The starting design was a nanobody modelled against a MORN repeat variant from Flavobacteriaceae.

Target sequence: MQQMPIQQHQFYIPTIKDTHEKFDIDRFQKNVKNERTIIEENNTIIEQIYFGGLLSHKEIIYYKNSPFRIIKLFYNNGNIQRKSVFFNYGNKGIEKGIWYEYDKEGKLIKETNYDEGYAFTWDDVLNYCVSNNIPITLGYQTTSTYDTSIERMHSKEFKRNVWKITYPDPTGVGTGKGFPLEVKILDGNTGKVLDTQKGGVLEPREN

Starting nanobody: QVQLQESGGGLVQAGGSLRLSCAASGNIFLLGYMGWYRQAPGKEREFVAAIVNFGQIIYADSVKGRFTISRDNAKNTVYLQMNSLKPEDTAVYYCASNFGRYWGQGTQVTVSS

The predicted pose of the binder on its target:
């Protein structure tokens, strides 16, 4: 049986660092409309949202060629509280990499490595998706049940960490009842395909 | 939200060519899937061609070798070059994003024998 070659994905992978940051309140206030502002730059969109209270501002950074977004939370004195990266399309956002949390004075107080236990990495999963024509939604878009969903969990059935990829059939035809879907379950450390599920549909929904 | 507009349809003799365009606008940073579908009178809508992710291309068997899909990312436009047209290619052609989450209005292609 002939194997398909593995294709390298070309998605931009945003990174975050454990450095101190301060929210630019003056820039926000010059652009704010209804407690929210959108800043468009060449390959990014930055959404900033005011909530009030101790964690007063949230910043979400979207990238033209990435399925990942950066989410930053800020204290009401402007200091960074948390920096995080999410894969945030499909049914639920999922964590990527090391997240950083700070106290109100700007001191780093916590690092959490969400990739621990998964030797088959996000890059490997994305390479798998490209090699298998599994579509990945990019940039600043509203979420949709038709978006590919990537999850990870400890599977009781397979007794190991797994990746679960739920995606529309790339040659499928949508109907009023929904769009054909497939599911792949991959070993979290080797990427071996443990299961393929067919016959489901992604149902359309109003946002 | 994404808005899609097809153009380039029309009447053409068998063996002829047409080029369809689908311009995308709205809140897009672009599209993990752009596809062409078609629907002839009294038939179900069927898949024609798609561009996935970074330019992986998929064709329906019935159009392979005759149709070419391409994309201009700077213009947010997808094209369908249709060559060697046959009467059975007669249909309304639809551009779709995200597997039919967003549809264009359709453009009529009529191929006379």
């Amino acid at each position: 049986m002939q194997q398909m070659p593995i294709q390298q994905h070309q998605f931009y992978i945003p990174t975050i660092k454990d450095t101190h940051e301060k929210f630019d309140i003056d820039r926000f206030q010059k652009n704010v409309k209804n407690e929210r502002t959108i800043i468009e730059e060449n390959n990014t969109i930055i959404e900033q949202i005011y909530f009030g209270g101790l964690l007063s501002h949230k910043e979400i950074i979207y990238y033209k060629n990435s399925p990942f977004r950066i989410i930053k939370l800020f204290y009401n004195n402007g200091n960074i509280q948390r920096k995080s990266v999410f894969f945030n399309y499909g049914n639920k956002g999922i964590e990527k990499g090391i997240w950083y949390e700070y106290d109100k004075e700007g001191k780093l107080i916590k690092e959490t490595n969400y990739d621990e236990g998964y030797a088959f990495t996000w890059d490997d999963v994305l390479n798998y998706c490209v090699s298998n024509n599994i579509p990945i939604t990019l940039g600043y878009q509203t979420t949709s049940t038709y978006d590919t969903s990537i999850e990870r969990m400890h599977s009781k059935e397979f007794k190991r960490n797994v990746w679960k990829i739920t995606y529309p059939d790339p040659t499928g035809v949508g109907t009023g009842k929904g769009f054909p879907l497939e599911v792949k379950i991959l070993d979290g450390n080797t990427g071996k395909v443990l299961d393929t599920q067919k016959g489901g549909v992604l149902e359309p929904r109003e946002n | 939200q994404v808005q899609l507009q097809e153009s380039g349809g029309g009447l053409v003799q068998a063996g002829g060519s047409l080029r369809l365009s689908c311009a995308a606008s709205g809140n897009i940073f672009l599209l993990g899937y752009m596809g062409w579908y078609r629907q002839a009178p009294g038939k179900e809508r069927e898949f024609v061609a798609a561009i996935v992710n970074f330019g992986q291309i998929i064709y329906a068997d019935s159009v392979k070798g005759r149709f070419t899909i391409s994309r201009d990312n700077a213009k947010n436009t997808v094209y369908l070059q249709m060559n060697s047209l046959k009467p059975e290619d007669t249909a309304v052609y639809y551009c779709a994003s995200n597997f039919g989450r967003y549809w264009g209005q359709g453009t009529q292609v009529t191929v006379s024998s």

Structures and binding changes alike were computed, not measured in the lab. Numbering runs sequentially along each chain, without an antibody scheme.

In the nanobody's CDR1 loop, Phe29 rested on target Ile45, Lys64, Gly139 and Tyr140. In CDR2, Asn53 and Gln56 hydrogen-bonded to target backbone, while Phe54 lay against target Gln10 and Phe11. CDR3's Phe99 met a proline-rich patch, and framework residues Tyr37 and Phe47 touched the loop around target Thr171.

## Design 1: L30E+G32S

The L30E+G32S variant's predicted affinity decreased. In CDR1, Leu30 had made a backbone hydrogen bond to target Gln141, and Gly32 had grazed target Ile136. The variant could not be placed reliably, so neither the new charge nor the added hydroxyl could be blamed.

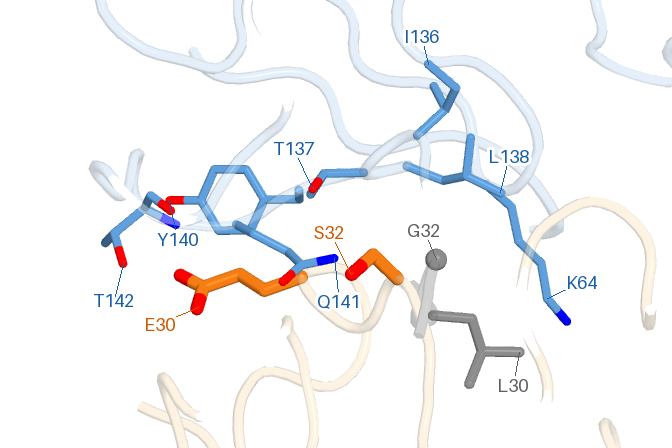
L30E+G32S overlaid on the earlier pose near target Ile136 and Gln141, with old side chains gray, new ones orange and target residues blue. Here and below, any dashes link polar atoms that lie close in one sampled model; the text follows the consensus of the predictions, so the two can differ.

## Design 2: F54Y

With F54Y, the binder was predicted to bind less readily. The edit added only a hydroxyl to the ring that had touched target Gln10 and Phe11. Burying that polar group may have been costly, though the new contacts were uncertain.

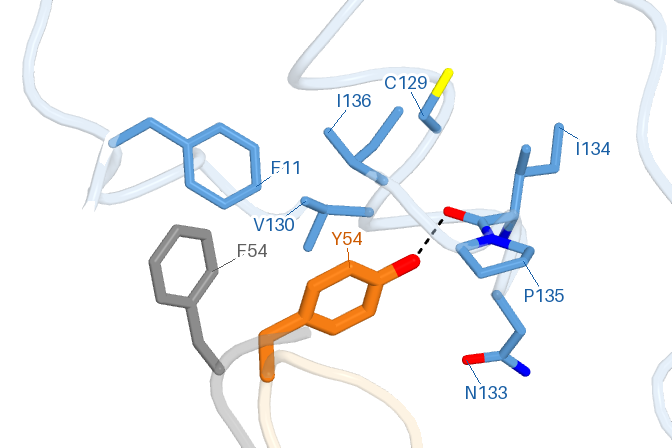
F54Y with target Phe11, Val130 and Ile136.

## Design 3: L31Y+N53R

L31Y+N53R underperformed the running best in modelled binding. Leu31 had only brushed target Gln141, but Asn53 had hydrogen-bonded to the backbone of target Ile134 and Ile136. A long arginine might not reproduce those bonds, although no dependable pose emerged and neither edit was isolated.

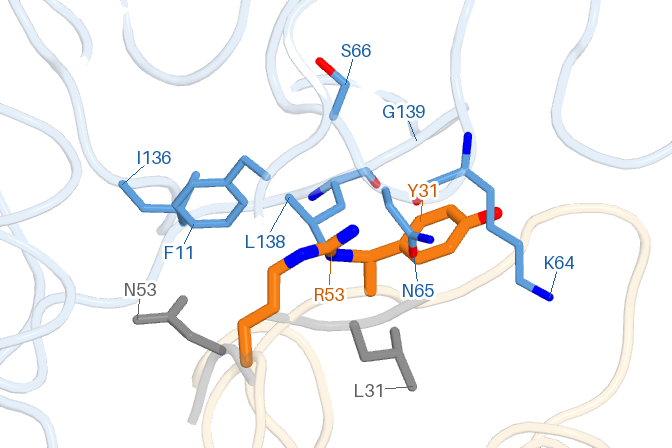
L31Y+N53R overlaid on the earlier pose near target Phe11, Lys64 and Ile136.

## Design 4: G32L+F99V

The G32L+F99V variant was expected to bind less strongly than the running best. Phe99 had covered target Pro135, Pro168, Pro170 and Phe179, good partners for an aromatic ring. Valine offered less surface and Leu32 added bulk to CDR1, but an uncertain pose left the cause open.

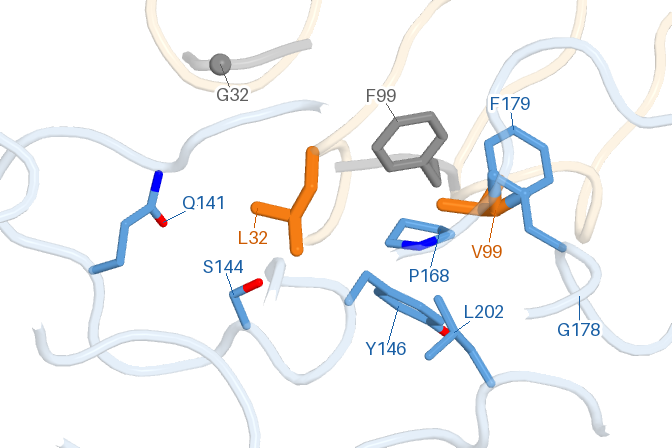
G32L+F99V with target Gln141, Pro168 and Phe179.

## Design 5: F29L+G32A

Computed affinity fell with F29L+G32A. Leucine may have covered less of the surface around target Ile45 and Tyr140 than Phe29 had, or alanine may have restricted the loop. No trustworthy placement was available to distinguish these possibilities.

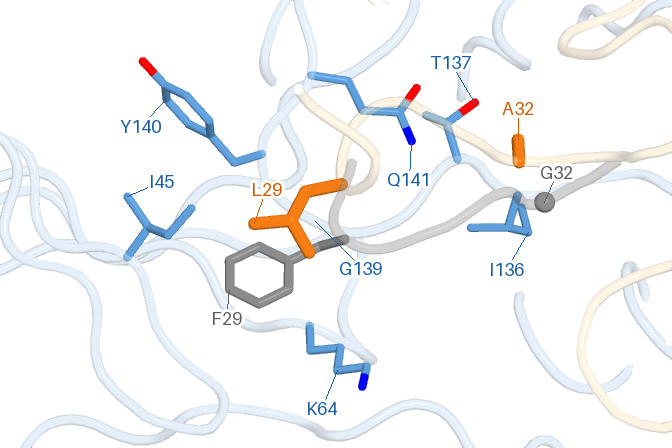
F29L+G32A overlaid on the earlier pose near target Ile45, Lys64 and Tyr140.

## Design 6: F54L

With F54L, the binder was predicted to bind more readily, and it became the running best. Leu54 kept target Gln10 and Phe11 as neighbours and added Asn65 and Leu138, while binder Gln56 gained a hydrogen bond to target Asn133. A smaller, flexible hydrophobic side chain apparently fitted better than either aromatic ring.

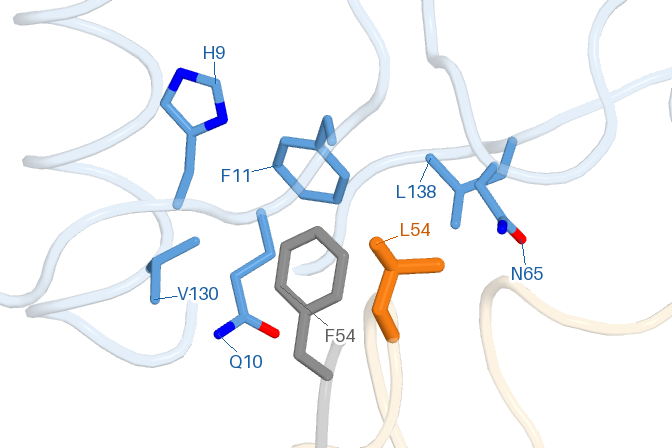
F54L with target Gln10, Phe11, Asn65 and Leu138.

## Design 7: N53L+L54F

N53L+L54F fell far short of the running best in predicted binding, and its pose was unresolved. It undid the helpful leucine at 54 and removed the Asn53 amide that bonded to target Ile134 and Ile136. Leucine's side chain cannot make such bonds, which plausibly deepened the loss.

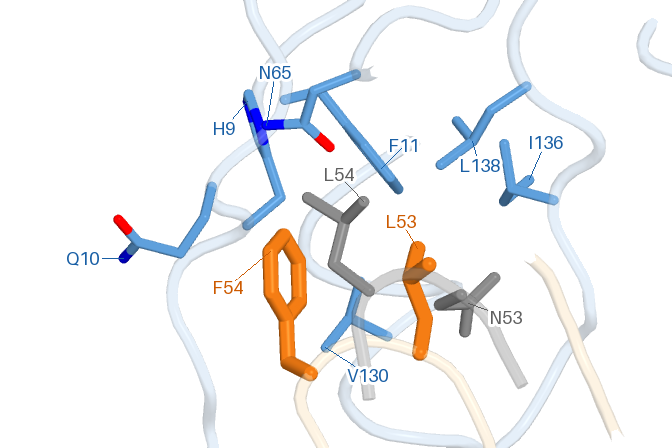
N53L+L54F with target Phe11, Ile136 and Leu138.

## Design 8: G100S

The G100S variant was expected to bind about as strongly as the running best, and was not kept. In CDR3, Gly100 had skimmed target Phe179. Serine added only a faint touch on target Gly174, apparently too little to matter.

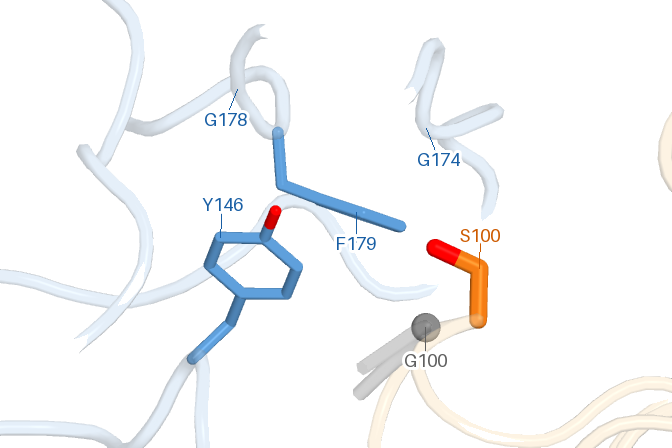
G100S with target Gly174 and Phe179.

## Design 9: G32K+N98S

Predicted affinity dropped sharply with G32K+N98S. Gly32 had lacked a consistent partner in the running best, and CDR3's Asn98 had merely grazed target Gln141. These sparse contacts did not explain the loss, and the variant gave no reliable pose.

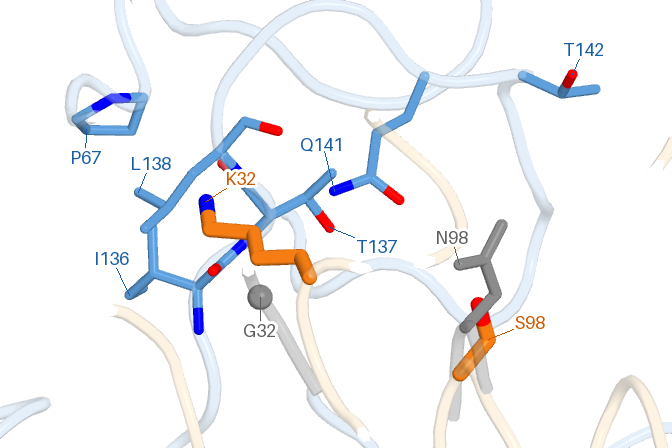
G32K+N98S overlaid on the earlier pose near target Thr137 and Gln141.

## Design 10: L54F+G100T

With L54F+G100T, the binder was modelled as binding less readily. Phe54 traded target Leu138 for His9, Thr100 settled against target Phe179, and binder Phe29 lost target Gly139. The result fitted the earlier preference for Leu54, though threonine's share was unknown.

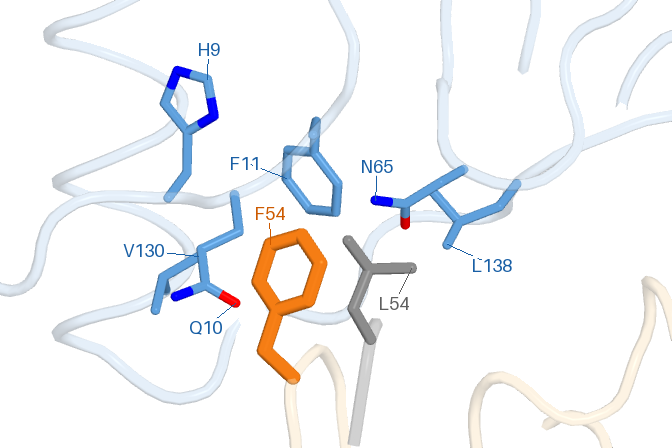
L54F with target His9, Phe11 and Leu138.

## Design 11: L31Q+G32Y

L31Q+G32Y performed like the running best in predicted binding, and was not carried forward. Neither position had held a steady contact. Now Gln31 brushed the target and Tyr32 lay against target Thr137, Gln141 and Thr145, but binder Phe29 lost target Gly139 and Tyr140. Gains and losses may have cancelled, and bulk at 32 was evidently tolerable in this pairing.

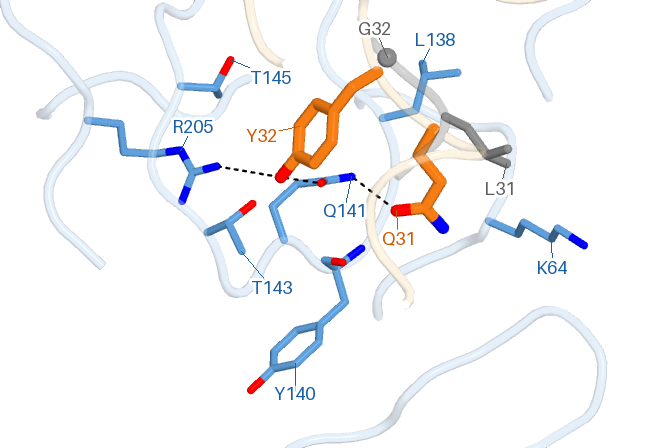
L31Q+G32Y with target Lys64, Gln141 and Thr145.

## Design 12: L30G+Y33F

The L30G+Y33F variant was predicted to bind far more strongly than the running best, and replaced it. Leu30 had no longer held a steady contact, whereas Gly30 lightly touched target Lys64, Leu138 and Gly139. Tyr33 had grazed target Pro170, but Phe33 pressed against both Pro170 and Phe179. Binder Phe29 also reached target Asn43, Thr44 and Tyr63.

Removing the hydroxyl probably suited the nonpolar patch, and glycine may have let CDR1 settle closer. Neither edit was tried alone.

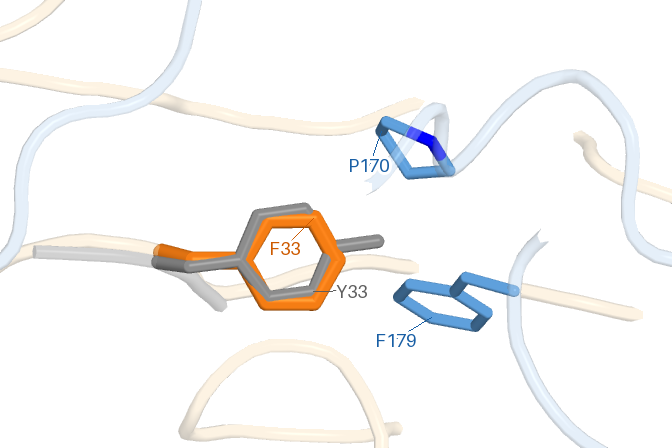
Y33F with target Pro170 and Phe179.

## Design 13: F29I

The F29I variant's computed affinity decreased steeply. Phe29 had spanned target Asn43 through Ile45, Tyr63, Lys64, Gly139 and Tyr140, with a backbone hydrogen bond to Tyr140. Ile29 only skimmed Tyr140 and Gln141, and a new bond from binder Gly30 to target Gln141 did not compensate. Branched isoleucine seemingly lacked the ring's reach and flat face.

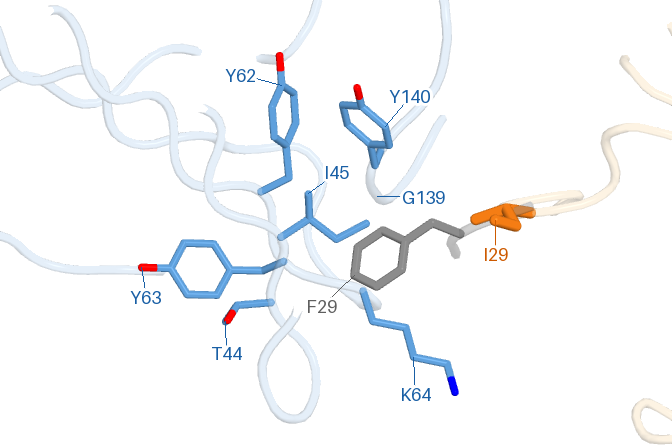
F29I with target Ile45, Tyr63, Lys64 and Tyr140.

## Design 14: Q56N+F99P

With Q56N+F99P, the binder was expected to bind more readily, and both edits were kept. The shorter Asn56 preserved hydrogen bonds to target Asn133 and the Val130 backbone, and added one to Gln7. Pro99 rested only on target Asp147, giving up Phe99's broad contacts.

The pose shifted: binder Gly30 formed a backbone bond with target Leu138, binder Arg45 met target Lys177 despite their like charges, and binder Phe29 left target Asn43 through Ile45. Proline may have stiffened CDR3 in a useful shape, but its effect could not be separated from Asn56's.

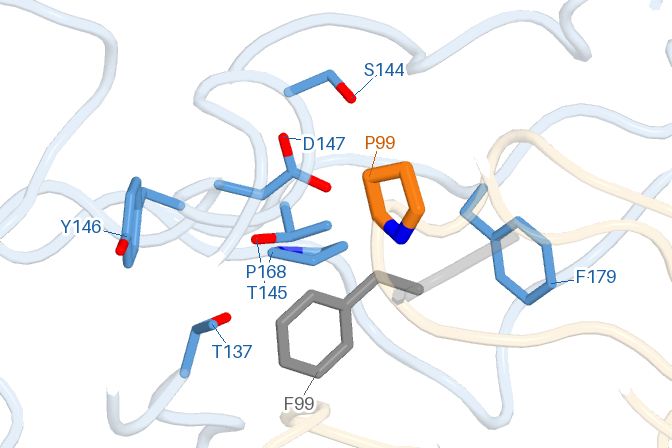
F99P with target Asp147, Pro168 and Phe179.

## Design 15: F29W+N56V

F29W+N56V greatly underperformed the running best in modelled binding. Where Phe29 had leaned on target Lys64, Trp29 spread over a wide surface including Ile45, Tyr62 and Tyr140. Val56, however, lost Asn56's hydrogen bonds. As the pose moved, binder Gly30 lost its bond to target Leu138, and binder Phe33 left target Pro135 and Phe179. These losses may have outweighed the new contacts, with either edit potentially responsible.

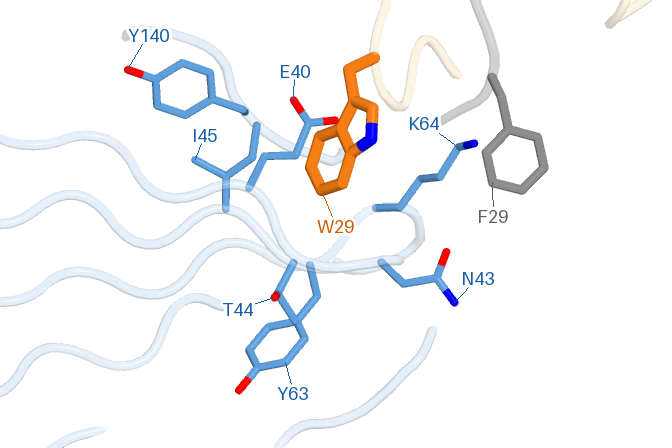
F29W near target Ile45, Tyr63 and Tyr140, with the old binder overlaid on the new pose.

## What the predictions favored

The overall best was design 14, carrying L30G+Y33F+F54L+Q56N+F99P, with far better predicted binding than the start.

Final nanobody: QVQLQESGGGLVQAGGSLRLSCAASGNIFGLGFMGWYRQAPGKEREFVAAIVNLGNIIYADSVKGRFTISRDNAKNTVYLQMNSLKPEDTAVYYCASNPGRYWGQGTQVTVSS

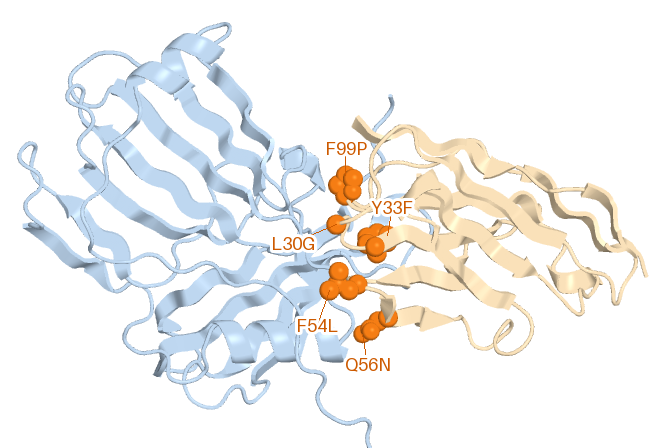
The final complex, with the target pale blue, the binder pale orange and side chains changed from the start as orange spheres.

The predictions favored short amides at binder positions 53 and 56, bonding to target backbone between Val130 and Ile136, with leucine at 54 against target Phe11 and Leu138. In CDR1, they favored phenylalanine at 29 beside target Lys64, and Gly30 together with Phe33, whose ring covered target Pro135, Pro170 and Phe179. Pro99 was favored in combination with Asn56. Framework residues Tyr37, Phe47 and Trp103 supplied aromatic packing around target Pro170 to Phe179, while CDR3's Arg101 and Tyr102 met the target's C-terminal tail.

The clearest things to avoid were isoleucine at 29 and phenylalanine or tyrosine at 54. Removing the amide at 53 or 56 also looked unfavorable, though only paired edits tested it. More contact at one residue did not guarantee stronger predicted binding, so each edit was best judged by what it did to the whole interface.